Changing a minibinder against a yippee-like protein

The binder covers a surface of Protein yippee-like, from Tubulinosematidae, built mostly from strands and loops, where aromatic and aliphatic side chains mix with polar groups and lysines. The binder is a 63-residue minibinder that meets this surface with three strands and a helix. All structures and outcomes here are computed predictions, and none has been checked by experiment.

Target sequence: MSENTLQNPFVVQCKNCLRIVADSFSLLNFKKEILLFSSISENIHLNDKEKDSDEPYDYKCKYLDLECLCSNVIGRKYLSVNENIQEMMLKFCIYKKCVISYQLGSNIEIKEHTLSSLAEEVSKLQKFCVYLHNKLEKKQDH

Starting binder sequence: GKIEYRVLIDYEDKGEEFEIEGVFKSKKDAYEFADENLRILQKIGARILLVIYLAKESKSKNN

This is the structural model for those sequences.
Amino acid sequence: MSENTLQNPFVVQCKNCLRIVADSFSLLNFKKEILLFSSISENIHLNDKEKDSDEPYDYKCKYLDLECLCSNVIGRKYLSVNENIQEMMLKFCIYKKCVISYQLGSNIEIKEHTLSSLAEEVSKLQKFCVYLHNKLEKKQDH
Amino acid sequence: GKIEYRVLIDYEDKGEEFEIEGVFKSKKDAYEFADENLRILQKIGARILLVIYLAKESKSKNN
């Protein structure tokens, strides 16, 4: 558990629809263009179609696409790995270009809001609140 | 193994995406780095995309 209680909890959300993708408690690493998570939100599903990579660094590695409920492909889950990507085996690789993060209490100075920008902030907060509620209900089973 | 505190900030300015990354030996330094950069980025009107914190045990340099 992180020692930074008030500023550590965050979530990442799909850039397209703002659905929650994952939270900070599952973050294992980040590098280059990916965020590596041990678990993801129920808003994200695995496509059934196995794919083989043709890229040199993960050549012939098998993976499934991770798709948001809005149909965007936002990452992959490797089913087989090579020496270059051992840490990614059966984990969730989220493309950082496909997500934005949100941290409760992170707003600095509120300047000017249009009706549209305020609506966006409310939507982000609503989705975060629902996610936290569901997370807390699951923890009550421990 | 010592704990490393890493920060990643991705932002968008005029339709282009940029990143700022830092690695620190204390969480205080990591949060100060993030707070100062976020303040600057918001002042210039950049859109903050990612603010990621990671605390992770570092690997030894003796190999």

Each variant is made from the best design so far and compared with it. All changes are in the binder.

Does I52E, in the third strand, make this binder stickier to the target?

Result: No, it is predicted to be far less sticky. The binder's Ile52 rests against the target's Phe10 and Phe30, and with glutamate no reliable bound arrangement emerges. Burying a charge against two aromatic rings is probably costly.

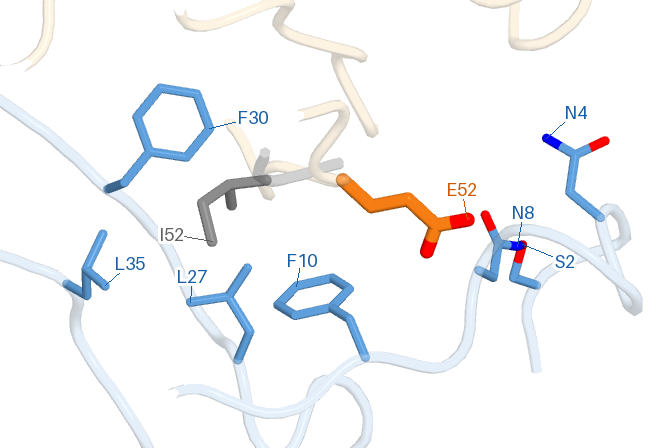
I52E laid onto the earlier pose near the target's Phe10 and Phe30, with the old side chain gray, the new one orange and target residues blue. Dashes in these pictures mark polar contacts in a single prediction; the discussion ignores those that don't recur across predictions.

Is the interaction likely to be reinforced by E21R in the second strand with L49F in the third?

Result: No, it is likely to be severely undermined. Beforehand, the binder's Glu21 lies against the target's Phe30, while its Leu49 touches the target's Ile100 and pairs backbone to backbone with Ser101. The variant cannot be placed with confidence. The reversed charge, the bulky ring or both could be responsible.

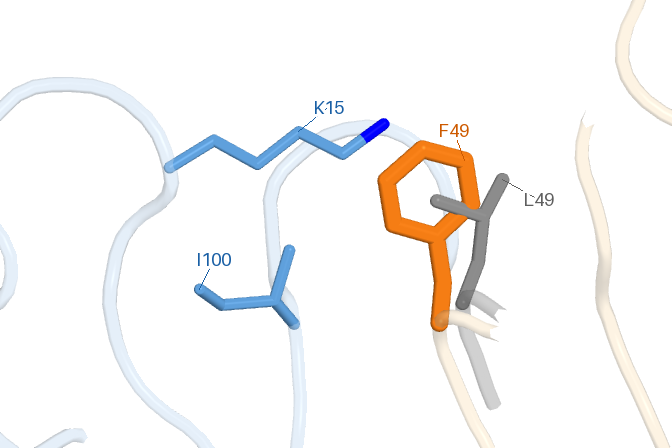
L49F beside the target's Lys15 and Ile100.

What would you expect from R39F in the helix with Y53V in the third strand?

Result: Expect much weaker binding. The binder's Arg39 has no lasting contact, and its Tyr53 only grazes the target's Phe10, Leu27 and Gln103. These sparse contacts do not explain why the variant finds no convincing fit.

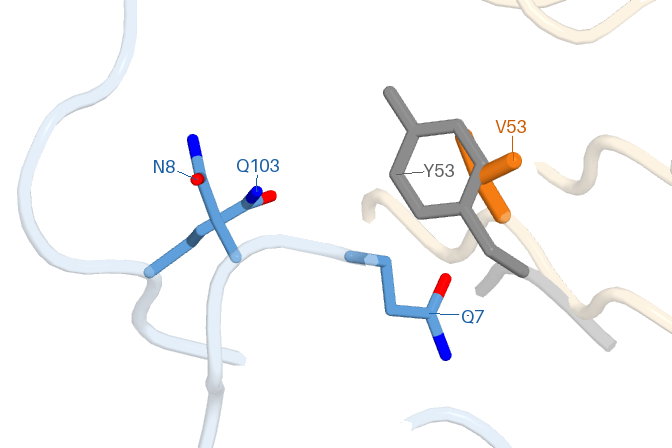
Y53V near the target's Gln7, Asn8 and Gln103.

Does K56Q, in the third strand, improve or worsen binding?

Result: It improves predicted binding, and K56Q is carried forward. Both side chains brush the target's Leu28 and Asn29, though glutamine drops a faint contact with Glu87. Elsewhere, the binder's Gln42 now meets the target's Glu109, and its Ile52 reaches the target's Leu35. The benefit may come from the interface settling more closely.

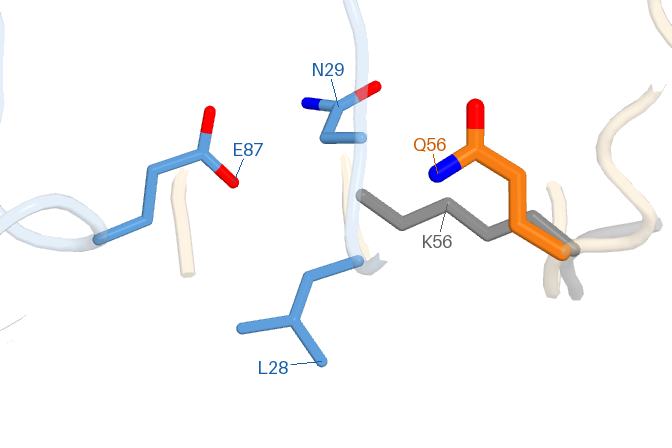
K56Q with the target's Leu28, Asn29 and Glu87.

Do R6K in the first strand and Y53F in the third make the binder stickier?

Result: No, it is modelled as far less sticky. The binder's Arg6 lies against the target's Phe30 and hydrogen-bonds to that residue's backbone and to Asn29. Lysine keeps all but the backbone bond, perhaps because it lacks arginine's broad, forked tip. Phenylalanine at binder position 53 touches only lightly, as tyrosine does. The binder's Glu21 and Gln42 also lose the target's Phe30 and Glu109, respectively. Neither change can be blamed alone.

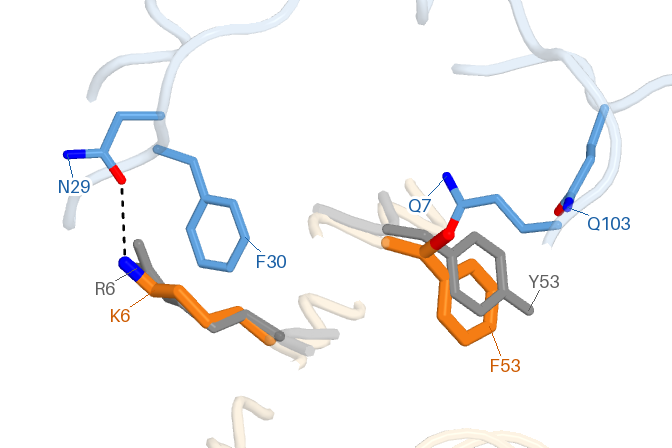
R6K and Y53F with the target's Gln7, Asn29, Phe30 and Gln103.

Is the interaction likely to be reinforced by V51D with Y53F, both in the third strand?

Result: No, likely undermined. The backbone at binder position 51 keeps its hydrogen bond to the target's Ser101 and adds one to Gln103. However, the binder's Phe53 grazes only the target's Phe10, and its Arg47 loses a salt bridge to the target's Glu120. Aspartate generally suits strands less well than valine, which may contribute.

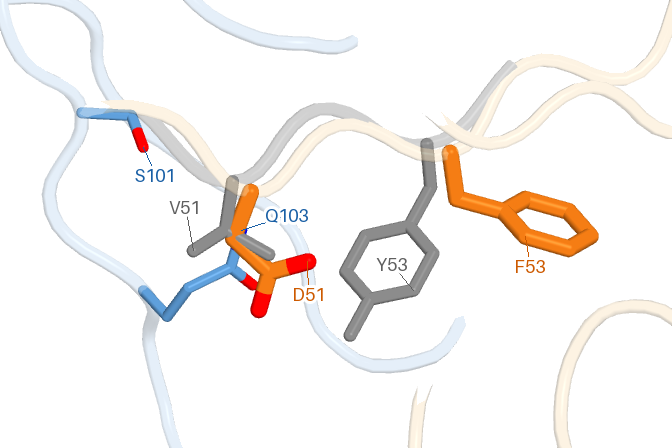
V51D and Y53F beside the target's Ser101 and Gln103.

What would you expect if E21D were applied to the second strand?

Result: Expect much weaker binding, with no dependable bound position. Aspartate keeps the charge but is one carbon shorter, so it may fail to reach the target's Phe30. The earlier variant containing the longer arginine also fares badly, so length alone may not be enough.

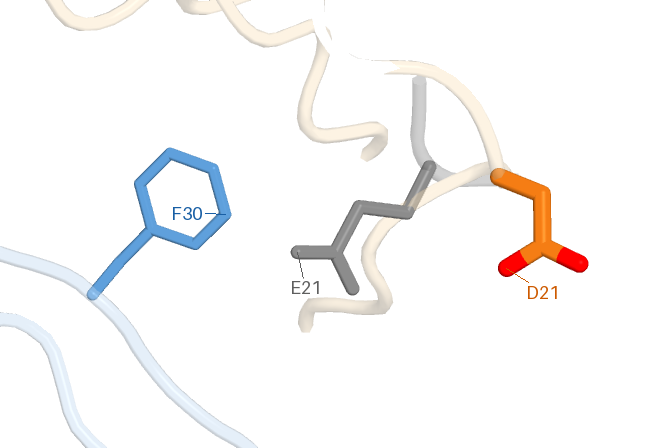
E21D laid onto the earlier pose beside the target's Phe30.

Can you tell me whether L54Q, in the third strand, improves or worsens binding?

Result: It greatly worsens predicted binding. The binder's Leu54 nestles against the target's Leu27, Leu28, Asn29 and Phe30. Glutamine trades all this for a hydrogen bond to the Leu28 backbone, and contacts with the target's Gln7, Leu35 and Glu109 disappear elsewhere. A polar bond seems a poor substitute for this broad nonpolar fit.

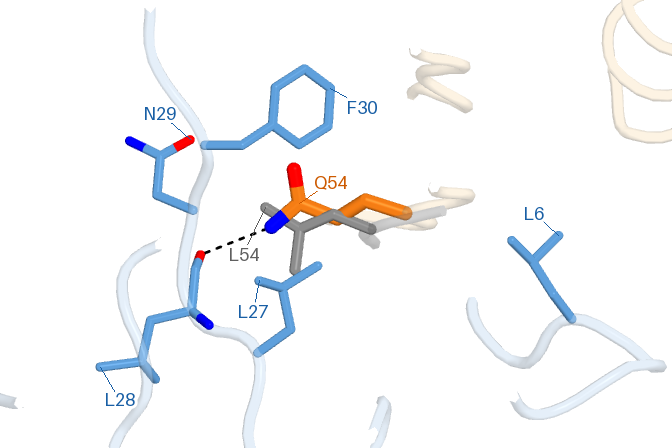
L54Q against the target's stretch from Leu27 to Phe30.

Does I52A make the binder stickier?

Result: No, it is predicted to be far less sticky. The binder's Ile52 fits against the target's Phe10, Phe30 and Leu35, whereas the alanine variant has no trustworthy placement. Together with the glutamate result, this suggests that the site needs both nonpolar character and bulk.

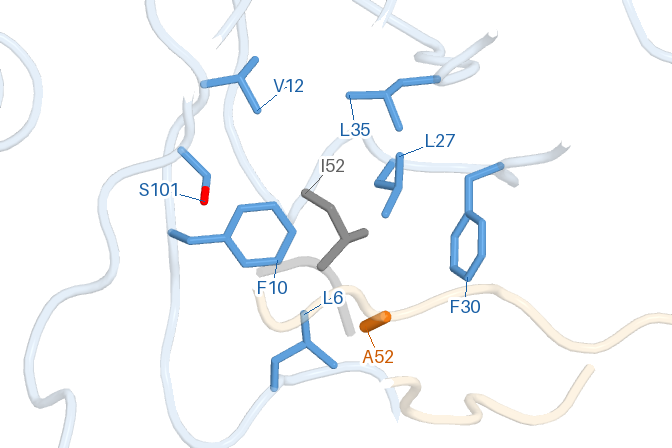
I52A laid onto the earlier pose among the target's Phe10, Phe30 and Leu35.

Is the interaction likely to be reinforced by R6M?

Result: No, it is likely to be badly undermined, and the binder's position becomes uncertain. Methionine could in principle lie against the target's Phe30, but it cannot donate arginine's hydrogen bonds to Asn29 and the Phe30 backbone. Those bonds probably matter.

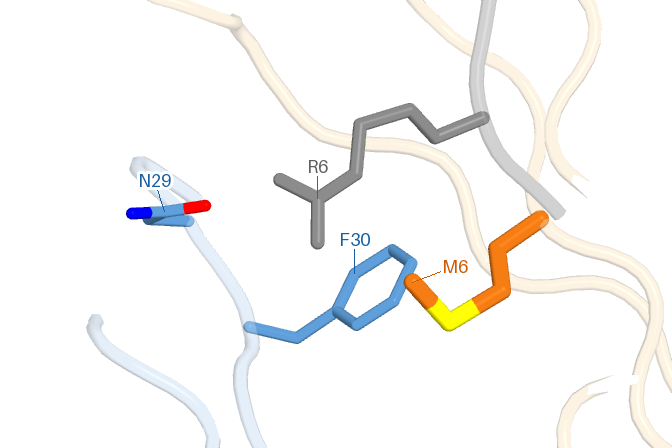
R6M laid onto the earlier pose near the target's Asn29 and Phe30.

What would you expect from A30M in the helix with L49M in the third strand?

Result: Expect stronger binding, probably, and both changes are carried forward. Binder position 30 makes no steady contact before or after. The binder's Met49 keeps the backbone pairing with the target's Ser101 and also reaches Lys15, whose hydrocarbon stem may suit a flexible, nonpolar neighbor. The binder's Ile48 and Tyr53 settle against the target's Ile108 and Phe10, respectively, while its Glu17 loses a salt bridge to the target's Lys15 and its Tyr31 leaves the target's Gln7. The share due to each change is unknown.

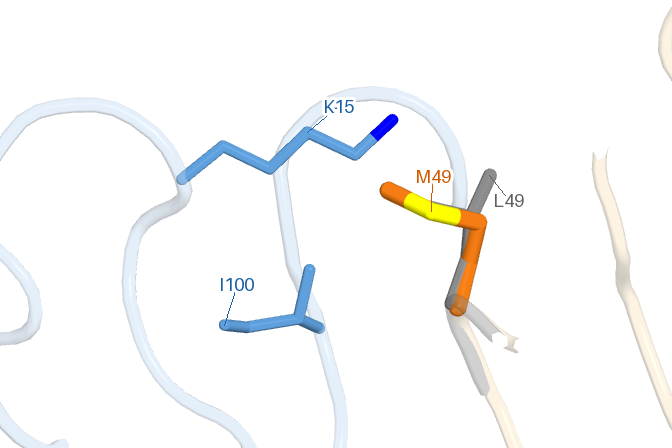
L49M beside the target's Lys15 and Ile100.

Does Q42F, in the helix, improve or worsen binding?

Result: It sharply worsens computed binding. The binder's Gln42 hydrogen-bonds to the target's loop backbone at Ile108 and Glu109, which a phenyl ring cannot do. The new residue finds no steady partner, the binder shifts, and the recently gained packing against the target's Ile108 and Phe10 is lost. Glutamine appears to tether the helix to this loop.

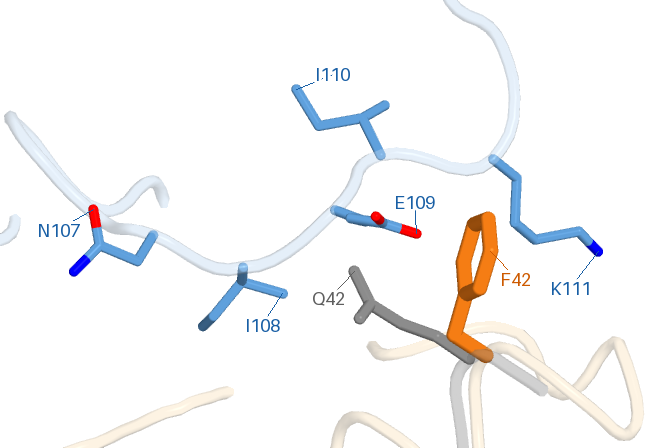
Q42F near the target's stretch from Asn107 to Lys111.

Do D13Y in the first strand and E57P in the third make the binder stickier?

Result: No, it is predicted to be about equally sticky. Neither position holds a contact before or after, which may explain the tolerance. The binder's Gln42 gains packing against the target's Glu109, but the changes are not kept.

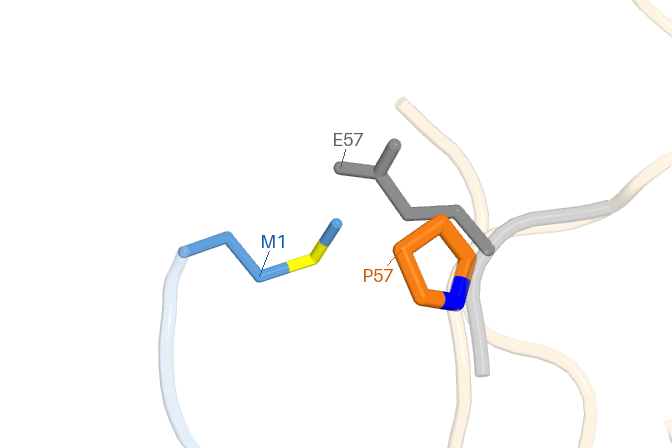
E57P with the target's Met1.

Is the interaction likely to be reinforced by R6H with Q56S?

Result: No, it is likely to be heavily undermined, with no reliable bound arrangement. The binder's Gln56 only skims the target's Leu28 and Asn29, while histidine may be too short to reproduce arginine's bonds to the target's Asn29 and Phe30. That fits the other replacements at position 6, although serine may also contribute.

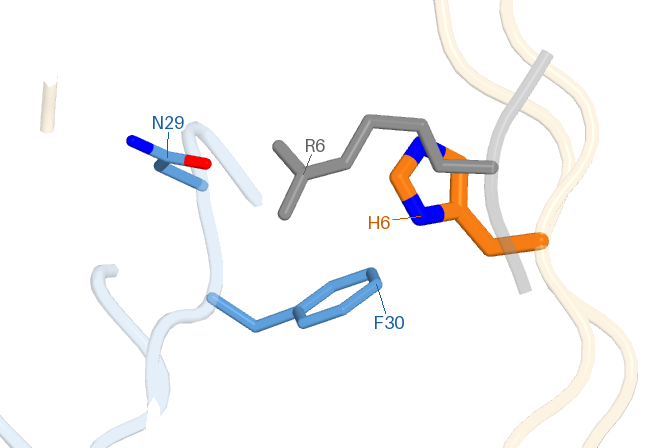
R6H laid onto the earlier pose beside the target's Asn29 and Phe30.

What would you expect from F18K in the second strand with M49L in the third?

Result: Expect weaker binding. Leucine keeps the backbone bond to the target's Ser101 but gives up the packing against Lys15, and the binder's Ile48 leaves the target's Ile108. A restored salt bridge from the binder's Glu17 to the target's Lys15 and new contacts with the target's Asn4 apparently do not compensate. Binder position 18 has no steady contact either way, but lysine there could disturb the fold, so the cause remains open.

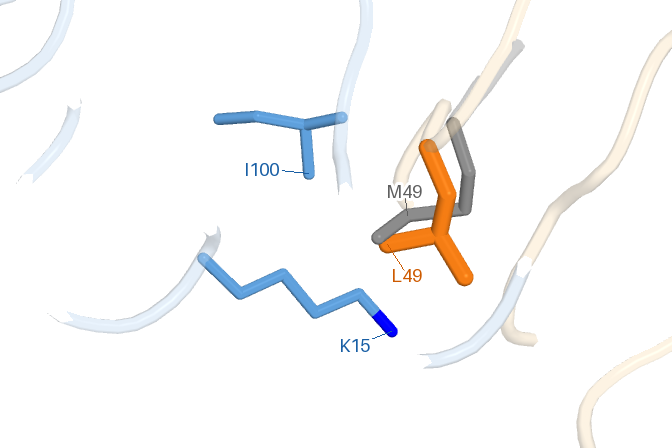
M49L beside the target's Lys15 and Ile100.

Do the neighboring third-strand changes Y53S and L54F improve or worsen binding?

Result: They greatly worsen predicted binding, leaving the placement uncertain. The binder's Tyr53 lies against the target's Phe10 and Gln103, and its Leu54 against the target's Leu27 through Phe30. Serine may offer too little surface, phenylalanine may crowd its site, or both.

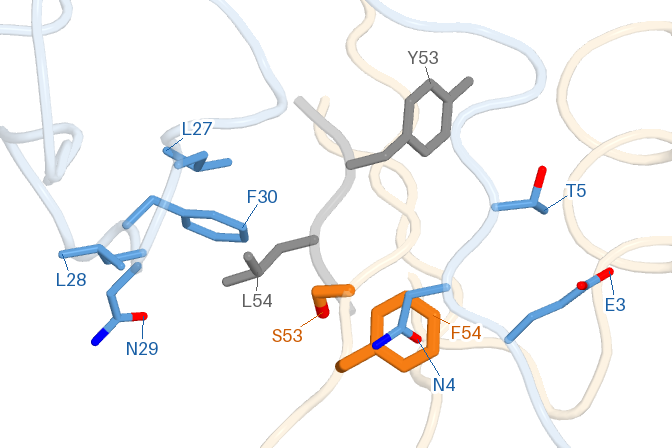
Y53S and L54F laid onto the earlier pose near the target's Leu27 through Phe30.

The best design overall carries A30M, L49M and K56Q. It is predicted to bind far better than the start, with a confidently modelled interface.

Final binder sequence: GKIEYRVLIDYEDKGEEFEIEGVFKSKKDMYEFADENLRILQKIGARIMLVIYLAQESKSKNN

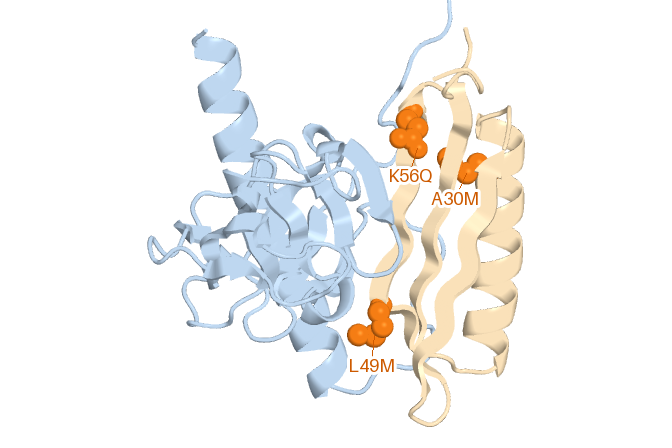
The final complex, with the target pale blue, the binder pale orange and side chains that differ from the start as orange spheres.

What does this target want from a binder? The predictions favor a third strand whose backbone bonds to the target's Ser101 at binder positions 49 and 51. Along it, the binder's Leu50, Ile52 and Leu54 supply substantial aliphatic side chains, the last two meeting the target's Phe30. Around this core, they favor binder Arg6 for bonding to the target's Asn29 and Phe30, and binder Gln42 for the target's loop backbone. The binder's Asp10 and Glu19 form salt bridges with the target's Lys96, though these, like Leu50, are never varied. Binder Gln56 is favored over lysine, while support for Met30, Met49 and Tyr53 comes only from paired changes.

The predictions argue against a charged or tiny side chain at binder position 52, a polar one at 54, an aromatic ring at 42, shortening Glu21 and replacing Arg6.